Refining a nanobody against a fungal ABM domain protein

The surface this nanobody covers is made of helices, a loop and a strand on an ABM domain-containing protein from Sordariomycetes. It mixes hydrophobic side chains with charged ones and exposed backbone. All structures and outcomes here are computed predictions, and none comes from an assay.

Target sequence: MSASKPELAFQVTIHLAPEDVDKFLEISRPAFERIKSEPGLTFFELYRSPEDPGALSWSEKWTESIEYILQEHVNKDYMKEYLAATEPMFTKPREVKFLNPIGPPFYYQKA

Starting nanobody: QVQLQESGGGLVQAGGSLRLSCAASGNDKSFDLMGWYRQAPGKEREFVAAITWDGETVYADSVKGRFTISRDNAKNTVYLQMNSLKPEDTAVYYCASMSFAYWGQGTQVTVSS

Modelled complex:
Amino acid sequence: MSASKPELAFQVTIHLAPEDVDKFLEISRPAFERIKSEPGLTFFELYRSPEDPGALSWSEKWTESIEYILQEHVNKDYMKEYLAATEPMFTKPREVKFLNPIGPPFYYQKA
Amino acid sequence: QVQLQESGGGLVQAGGSLRLSCAASGNDKSFDLMGWYRQAPGKEREFVAAITWDGETVYADSVKGRFTISRDNAKNTVYLQMNSLKPEDTAVYYCASMSFAYWGQGTQVTVSS
């Protein structure tokens, strides 16, 4: 029997002026709430860098392909609004890595 | 704002090659993830290839091994080298900034049999 649908993970780091971090979180919150309703999204977590107060990173996992993300997801209205509102705040280009989860036993989340 | 201008389209025989260029101007922070899409008559626009700022690439299955996306960050320019072209590749090709959802006006590629 064929394997299940491919899983995609990607990791993003953005760079802001340190004083803009709270504003970024406020502006981006509607997109973070809306993305939870996407049937393909299975994980999302946003992180701060302890060494660089202007750097934020996050991980996303999807049951959709990279092609879906680049063709469909980023062009949804709420994603366009999020990108337009937040990208002017970046101090340098976003860093993106596209990854495939290896799966068990290299995945664990305690309830 | 970001402005995108495609060039390099034209008419070519099947099996031939073309190289598309996309010159981007505006805020360079908007050029982190750039891509190419295409739209054939009567079809929805479809993803072709994308490239990150640091050179990671992604391709649609239909073009893997035949098309190569590249970029020159000093010139804010993205390229699509299209080899072994097939009539099915006939479309208007669009350059896009994925992070702002900006699109160029498109360049026509026609592949004759």
């Amino acid at each position: 029997m064929s394997a299940s649908k491919p899983e995609l993970a990607f990791q993003v780091t953005i760079h802001l002026a340190p004083e803009d971090v709270d504003k970024f979180l406020e502006i981006s919150r509607p997109a973070f709430e809306r993305i939870k309703s996407e049937p393909g999204l299975t994980f999302f977590e946003l992180y701060r860098s302890p060494e660089d107060p202007g750097a934020l990173s996050w991980s996303e996992k999807w049951t959709e392909s990279i092609e879906y993300i680049l063709q469909e997801h980023v062009n949804k209205d709420y994603m366009k609004e999020y990108l337009a509102a937040t990208e002017p705040m970046f101090t340098k280009p976003r860093e993106v890595k596209f990854l495939n989860p290896i799966g068990p036993p290299f995945y664990y989340q305690k309830a | 704002q970001v402005q995108l201008q495609e060039s390099g389209g034209g008419l070519v025989q099947a099996g031939g090659s073309l190289r598309l260029s996309c010159a981007a101007s505006g805020n360079d922070k908007s050029f982190d993830l750039m891509g190419w899409y295409r739209q054939a008559p009567g079809k929805e626009r479809e993803f072709v290839a994308a490239i990150t700022w640091d050179g990671e690439t992604v391709y649609a299955d239909s073009v893997k091994g035949r098309f190569t996306i590249s970029r020159d960050n000093a010139k804010n320019t993205v390229y699509l080298q299209m080899n072994s072209l097939k009539p099915e590749d006939t479309a208007v090709y669009y350059c896009a900034s994925m992070s702002f959802a900006y699109w160029g006006q498109g360049t026509q590629v026609t592949v004759s049999s």

Residues are numbered sequentially along each chain, not by an antibody scheme. Every change is made in the binder, and each design is compared with the template, the best design so far.

1. Methionine 98, in the binding loop CDR3, changes to valine. The methionine rests against the target's Leu70 and Val74. Probably, the change leaves the nanobody binding about as tightly in the model. Valine keeps only the Val74 contact, which suggests that methionine's extra reach adds little. The starting design remains the template.

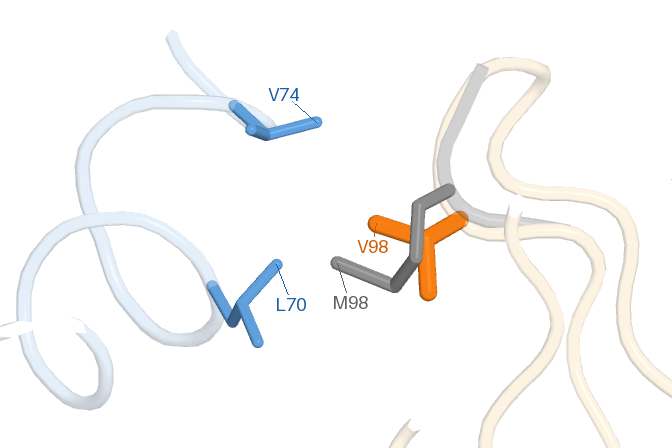
Methionine 98 to valine beside target Leu70 and Val74, with the old side chain gray, the new one orange and target residues blue. The close-ups each come from a single predicted structure, whose polar contacts are dashed; some don't hold up in repeat predictions, and the text doesn't count them.

2. This design changes serine 30 to threonine, aspartate 32 to glutamate, glutamate 56 to leucine and phenylalanine 100 to proline. The serine grazes target Glu87, the aspartate forms a salt bridge with target Arg94, the glutamate touches target Lys97, and the phenylalanine meets target Ala84 and Glu87. Computed against the template, the outcome is strongly negative for binding. No reliable pose emerges, and no single change can be blamed. All four are discarded.

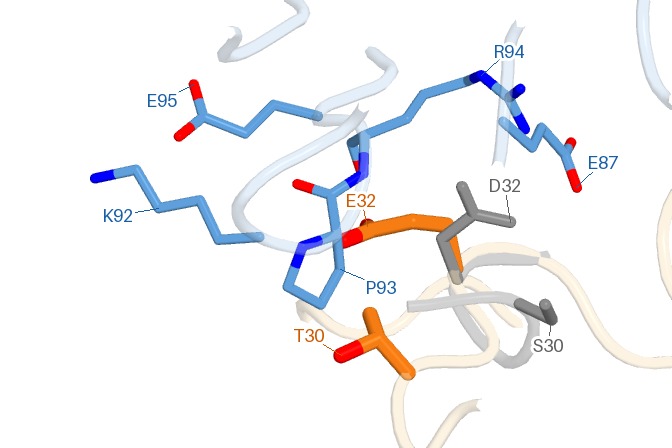
Aspartate 32 to glutamate and serine 30 to threonine, laid onto the template's pose near target Glu87, Pro93 and Arg94.

3. Lysine 29 changes to asparagine and serine 99 to leucine. The lysine lies along the target loop from Phe90 to Lys92, while the serine hydrogen-bonds to target Glu87. The short version of the prediction: likely better binding. Asn29 keeps a hydrogen bond to the target's Phe90 backbone, Leu99 settles against target Val74 and Arg94, and binder Asn27 now bonds to Glu87. Leucine may help by burying nonpolar surface, though the changes are not tested separately. Both enter the template.

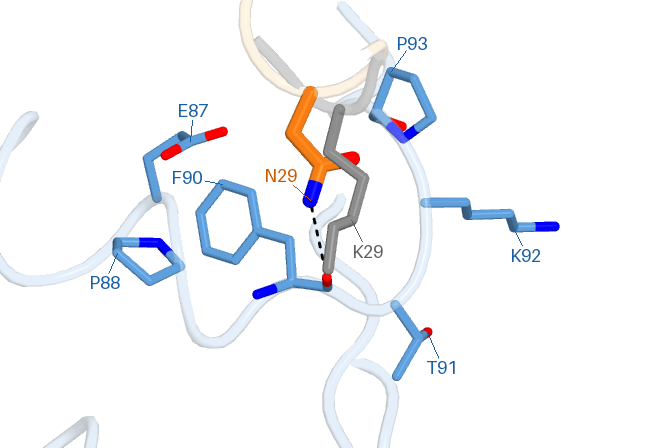
Lysine 29 to asparagine near target Glu87, Phe90, Thr91 and Lys92.

4. The changes are asparagine 27 to isoleucine, serine 30 to leucine, aspartate 32 to tryptophan and tryptophan 53 to phenylalanine. On the target, the first two original residues meet Glu87, the aspartate pairs with Arg94, and the tryptophan leans on Pro93. With the template as the baseline, this set sharply lowers predicted affinity. The binder has no dependable placement, perhaps because three polar residues turn hydrophobic beside charged partners. The template stands.

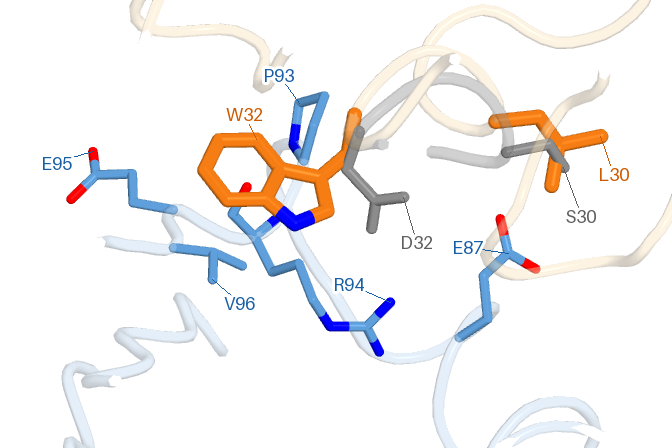
Aspartate 32 to tryptophan and serine 30 to leucine, laid onto the template's pose near target Glu87, Pro93 and Arg94.

5. Threonine 52, which sits in CDR2 against the target strand's Val96 and Phe98, changes to isoleucine. This variant is one to drop, as it is predicted to bind far worse. The model cannot place it with confidence. Although isoleucine seems a natural match for hydrophobic neighbours, the site may lack room for it or may need threonine's hydroxyl.

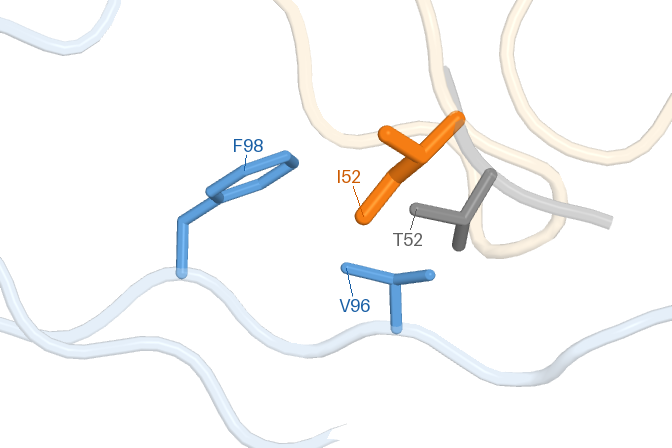
Threonine 52 to isoleucine beside target Val96 and Phe98.

6. Aspartate 32, in CDR1, changes to asparagine. The aspartate lies against target Pro93 and Arg94 and pairs with the arginine's charge. The prediction is that the nanobody probably binds much less tightly, so the change is set aside. There is no trustworthy pose to inspect. Asparagine is similar in shape but neutral, so a side chain of this size may need a charge to earn its place here.

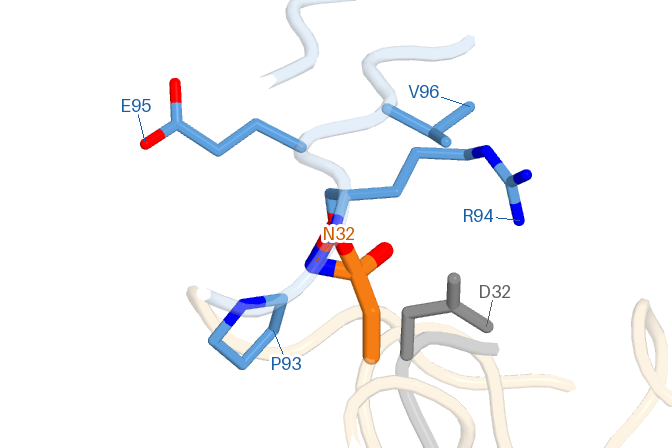
Aspartate 32 to asparagine near target Pro93, Arg94, Glu95 and Val96.

7. Threonine 52 changes to leucine, presenting a different shape to target Val96 and Phe98. Against the template, the computed outcome is heavily negative for binding, with no convincing pose. Leucine and isoleucine branch differently, so their shared bulk or lack of a hydroxyl is the likelier cause. Threonine stays.

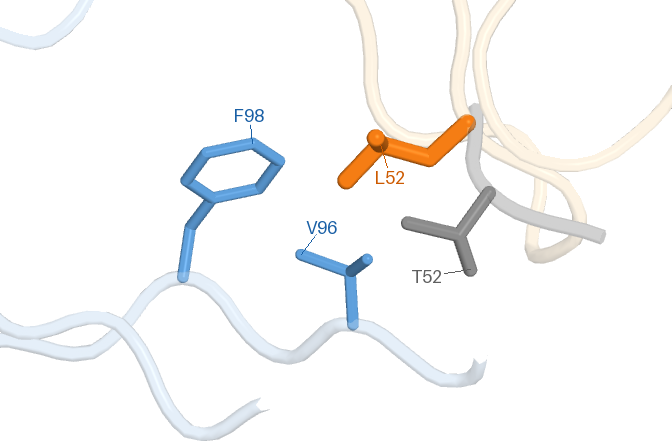
Threonine 52 to leucine beside target Val96 and Phe98.

8. Aspartate 32, the salt-bridge partner of target Arg94, changes to serine. In short, better binding is predicted. Serine still touches target Pro93 and Arg94, without the salt bridge. The hydrogen bond to target Glu87 passes from binder Asn27 to the backbone of binder Ser30, and binder Leu99 loses touch with target Val74. Serine may be small enough to fit without a compensating charge, where asparagine is not. This design becomes the template.

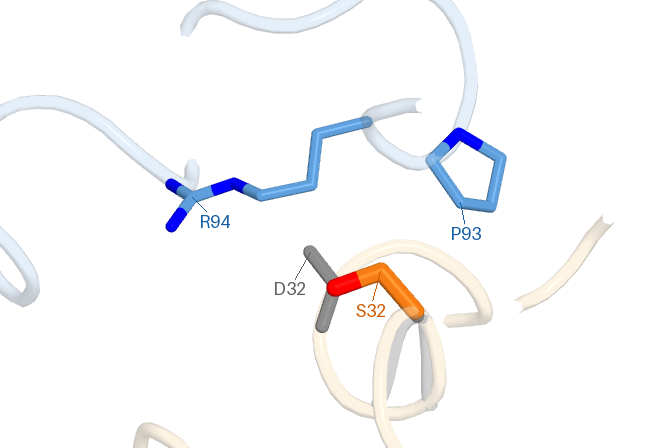
Aspartate 32 to serine beside target Pro93 and Arg94.

9. This design changes aspartate 54 to glutamate, glutamate 56 to glutamine, methionine 98 to valine and phenylalanine 100 to serine. Both original acids form salt bridges with target Lys97, and the aspartate also sits near the like charge of target Glu95. The methionine touches target Leu70, and the phenylalanine target Leu83 and Glu87. Relative to the template, the set raises predicted affinity. Both salt bridges go, and Glu54 and Val98 only brush the target. Gln56, however, lies against target Phe98 and hydrogen-bonds to its backbone, Ser100 bonds to target Glu87, and binder Ser32 bonds to the target's Arg94 backbone. These bonds may outweigh the lost charge pairs, but no one change can take the credit. All four carry forward.

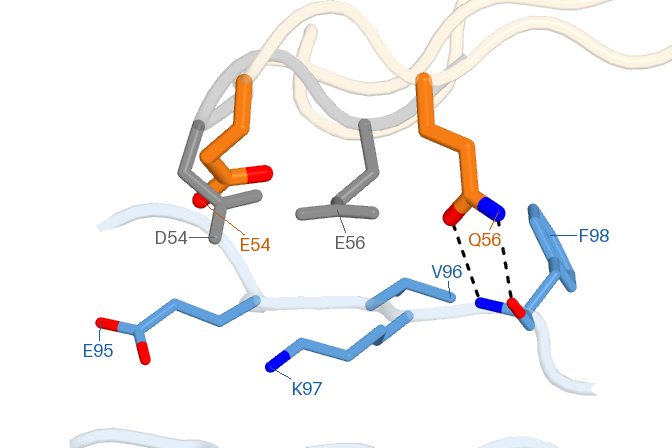
Glutamate 56 to glutamine and aspartate 54 to glutamate along target Glu95, Val96, Lys97 and Phe98.

10. Threonine 57, a CDR2 residue with no lasting target contact, changes to proline. The variant is a keeper, predicted to bind better, and becomes the template. Proline makes no steady contact either, although binder Ala60 now meets target Glu67. Direct contacts do not explain the gain, but proline restricts the backbone and may hold its neighbours in a favorable shape.

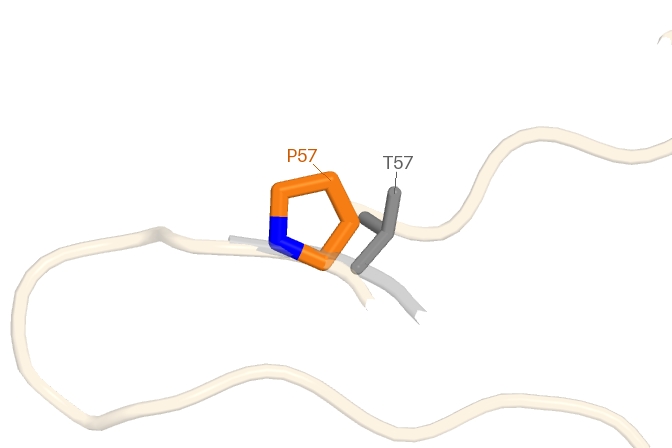
Threonine 57 to proline, with no target residue close enough to be drawn.

11. The changes are asparagine 29 to glutamate, serine 32 to methionine, valine 98 to leucine and leucine 99 to proline. The asparagine bonds to the target backbone at Glu87 and Phe90, as the serine does at Arg94. The valine skims target Leu70 and Val74, and the leucine covers target Val74, Leu83 and Arg94. Probably, these changes leave the modelled binding far weaker. Glu29 only grazes the target loop and Leu98 makes little contact, while Met32 and Pro99 keep their predecessors' neighbours. Losing the backbone hydrogen bonds from positions 29 and 32 is a plausible cause. None of the four is kept.

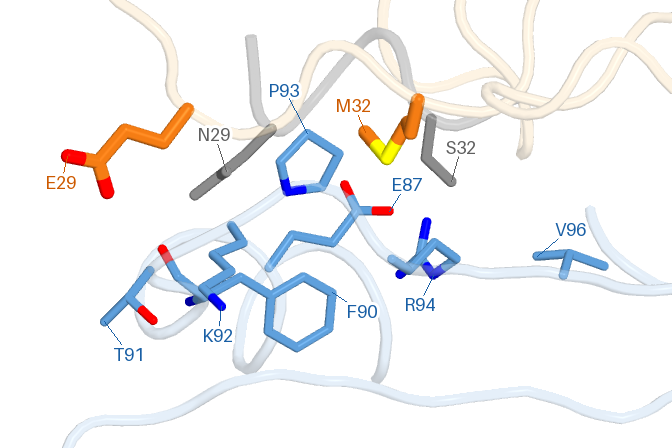
Asparagine 29 to glutamate and serine 32 to methionine near target Glu87, Phe90, Pro93 and Arg94.

12. Serine 32, which touches target Pro93 and bonds to the Arg94 backbone, changes to tryptophan. Computed against the template, the result is strongly negative for binding. Tryptophan reaches target Val96 and bonds to target Glu87, but the backbone bond is lost, as are the contacts of binder Asn29 and Ser30 with the Glu87 side chain. The large ring probably displaces its neighbours, so serine stays.

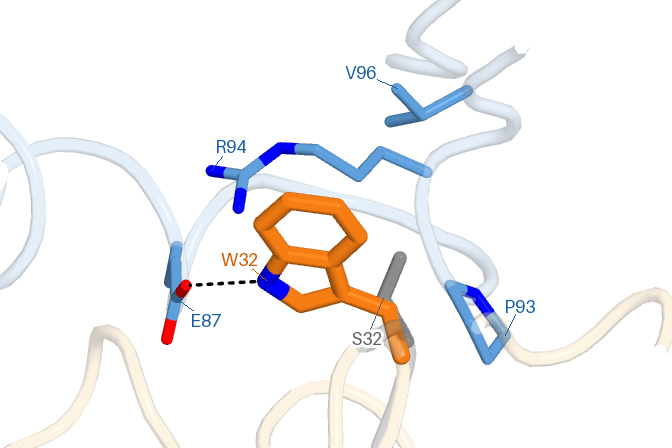
Serine 32 to tryptophan among target Glu87, Pro93, Arg94 and Val96.

13. Valine 98, in light contact with target Leu70 and Val74, changes to leucine. The prediction in brief: likely worse binding. Leucine sits more firmly against Leu70, while binder Ala60 loses target Glu67. The contacts do not clearly explain the decline, and neither does size, since methionine and valine perform alike in the first design. The template keeps valine.

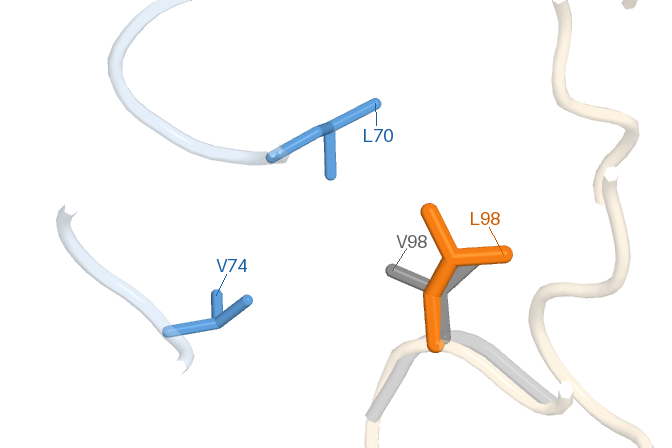
Valine 98 to leucine beside target Leu70 and Val74.

14. Serine 32, next to target Pro93 and Arg94, changes back to aspartate. This keeps predicted affinity at about the template's baseline. Aspartate retains the backbone hydrogen bond and restores the salt bridge, but binder Asn29 and Trp53 lose packing against the target, and these effects may cancel. Serine stays, though its earlier advantage seems to depend on the surrounding sequence.

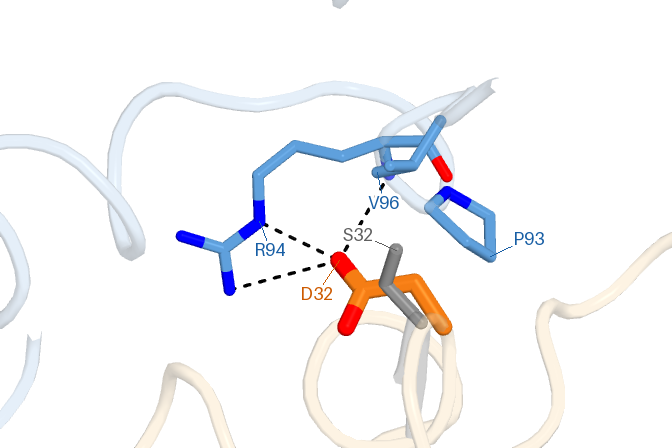
Serine 32 to aspartate near target Pro93, Arg94 and Val96.

15. Aspartate 28 changes to glutamate and serine 30 to glycine. The aspartate just reaches target Pro93, and the serine hydrogen-bonds to target Glu87. This variant is dropped, as it is expected to bind worse. Glu28 remains marginal, Gly30 bonds to Glu87 through its backbone, and binder Thr52, Glu54 and Ala60 each lose a contact. Glycine may loosen CDR1, although its effect is not isolated.

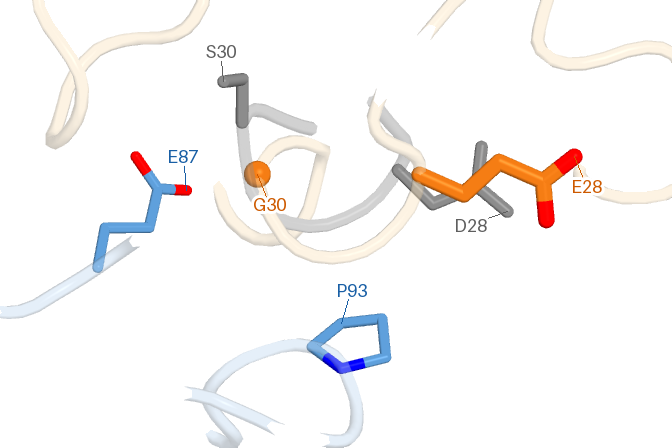
Serine 30 to glycine and aspartate 28 to glutamate near target Glu87 and Pro93.

16. Tryptophan 53 changes to methionine and glutamine 56 to phenylalanine. The tryptophan rests on target Pro93, and the glutamine bonds to the backbone of target Phe98. In the model, the pair probably leaves the nanobody binding less tightly. Each new residue touches the same partner, but phenylalanine's side chain cannot make the hydrogen bond, which may explain part of the loss. The template is unchanged.

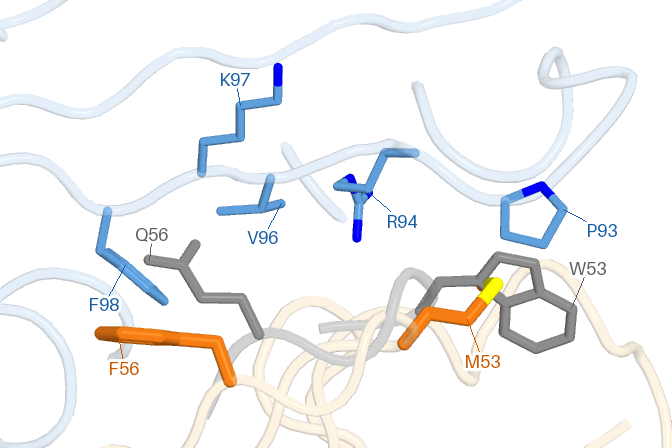
Glutamine 56 to phenylalanine and tryptophan 53 to methionine near target Pro93, Lys97 and Phe98.

17. This design changes asparagine 29 to methionine, glutamine 56 to aspartate, valine 98 to aspartate and leucine 99 to glutamate. The first two original residues bond to target backbone, and the others face the hydrophobic patch around target Val74. The computed outcome against the template is severely negative for binding, and no reliable pose is found. Burying two acids on that patch would likely be costly, though any of the changes could contribute. None is adopted.

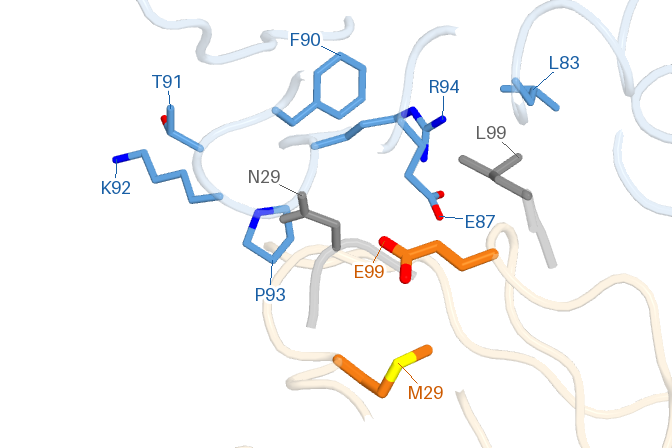
Asparagine 29 to methionine and leucine 99 to glutamate, laid onto the template's pose near target Leu83, Glu87, Phe90 and Arg94.

Design 10 is the best overall and is predicted to bind far better than the start. It carries Asn29, Ser32, Glu54, Gln56, Pro57, Val98, Leu99 and Ser100.

Final nanobody: QVQLQESGGGLVQAGGSLRLSCAASGNDNSFSLMGWYRQAPGKEREFVAAITWEGQPVYADSVKGRFTISRDNAKNTVYLQMNSLKPEDTAVYYCASVLSAYWGQGTQVTVSS

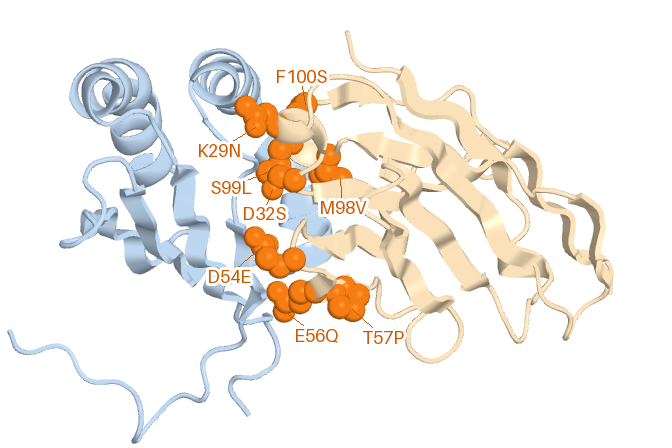
The final complex, with the target pale blue, the binder pale orange and side chains that differ from the start as orange spheres.

Against this target, the predictions favor polar side chains that reach exposed backbone: binder Asn29 to target Glu87 and Phe90, Ser32 to target Arg94, and Gln56 to target Phe98. Binder Ser30 and Ser100 add hydrogen bonds to target Glu87. Hydrophobic contacts complete the interface, with binder Leu99 on target Val74 and Leu83, Trp53 on target Pro93, and the untested Tyr37, Phe47 and Val58 along the target helix from Ile66 to Gln71. Many of these residues are changed only in groups, so their individual worth is uncertain.

Single changes give the firmest guidance, favoring serine or aspartate at binder position 32, threonine at 52, proline at 57, and valine or methionine at 98. The predictions argue against asparagine or tryptophan at 32, larger aliphatic residues at 52 and leucine at 98. More tentatively, they discourage giving up hydrogen bonds to the target's backbone or placing acids against its hydrophobic patch.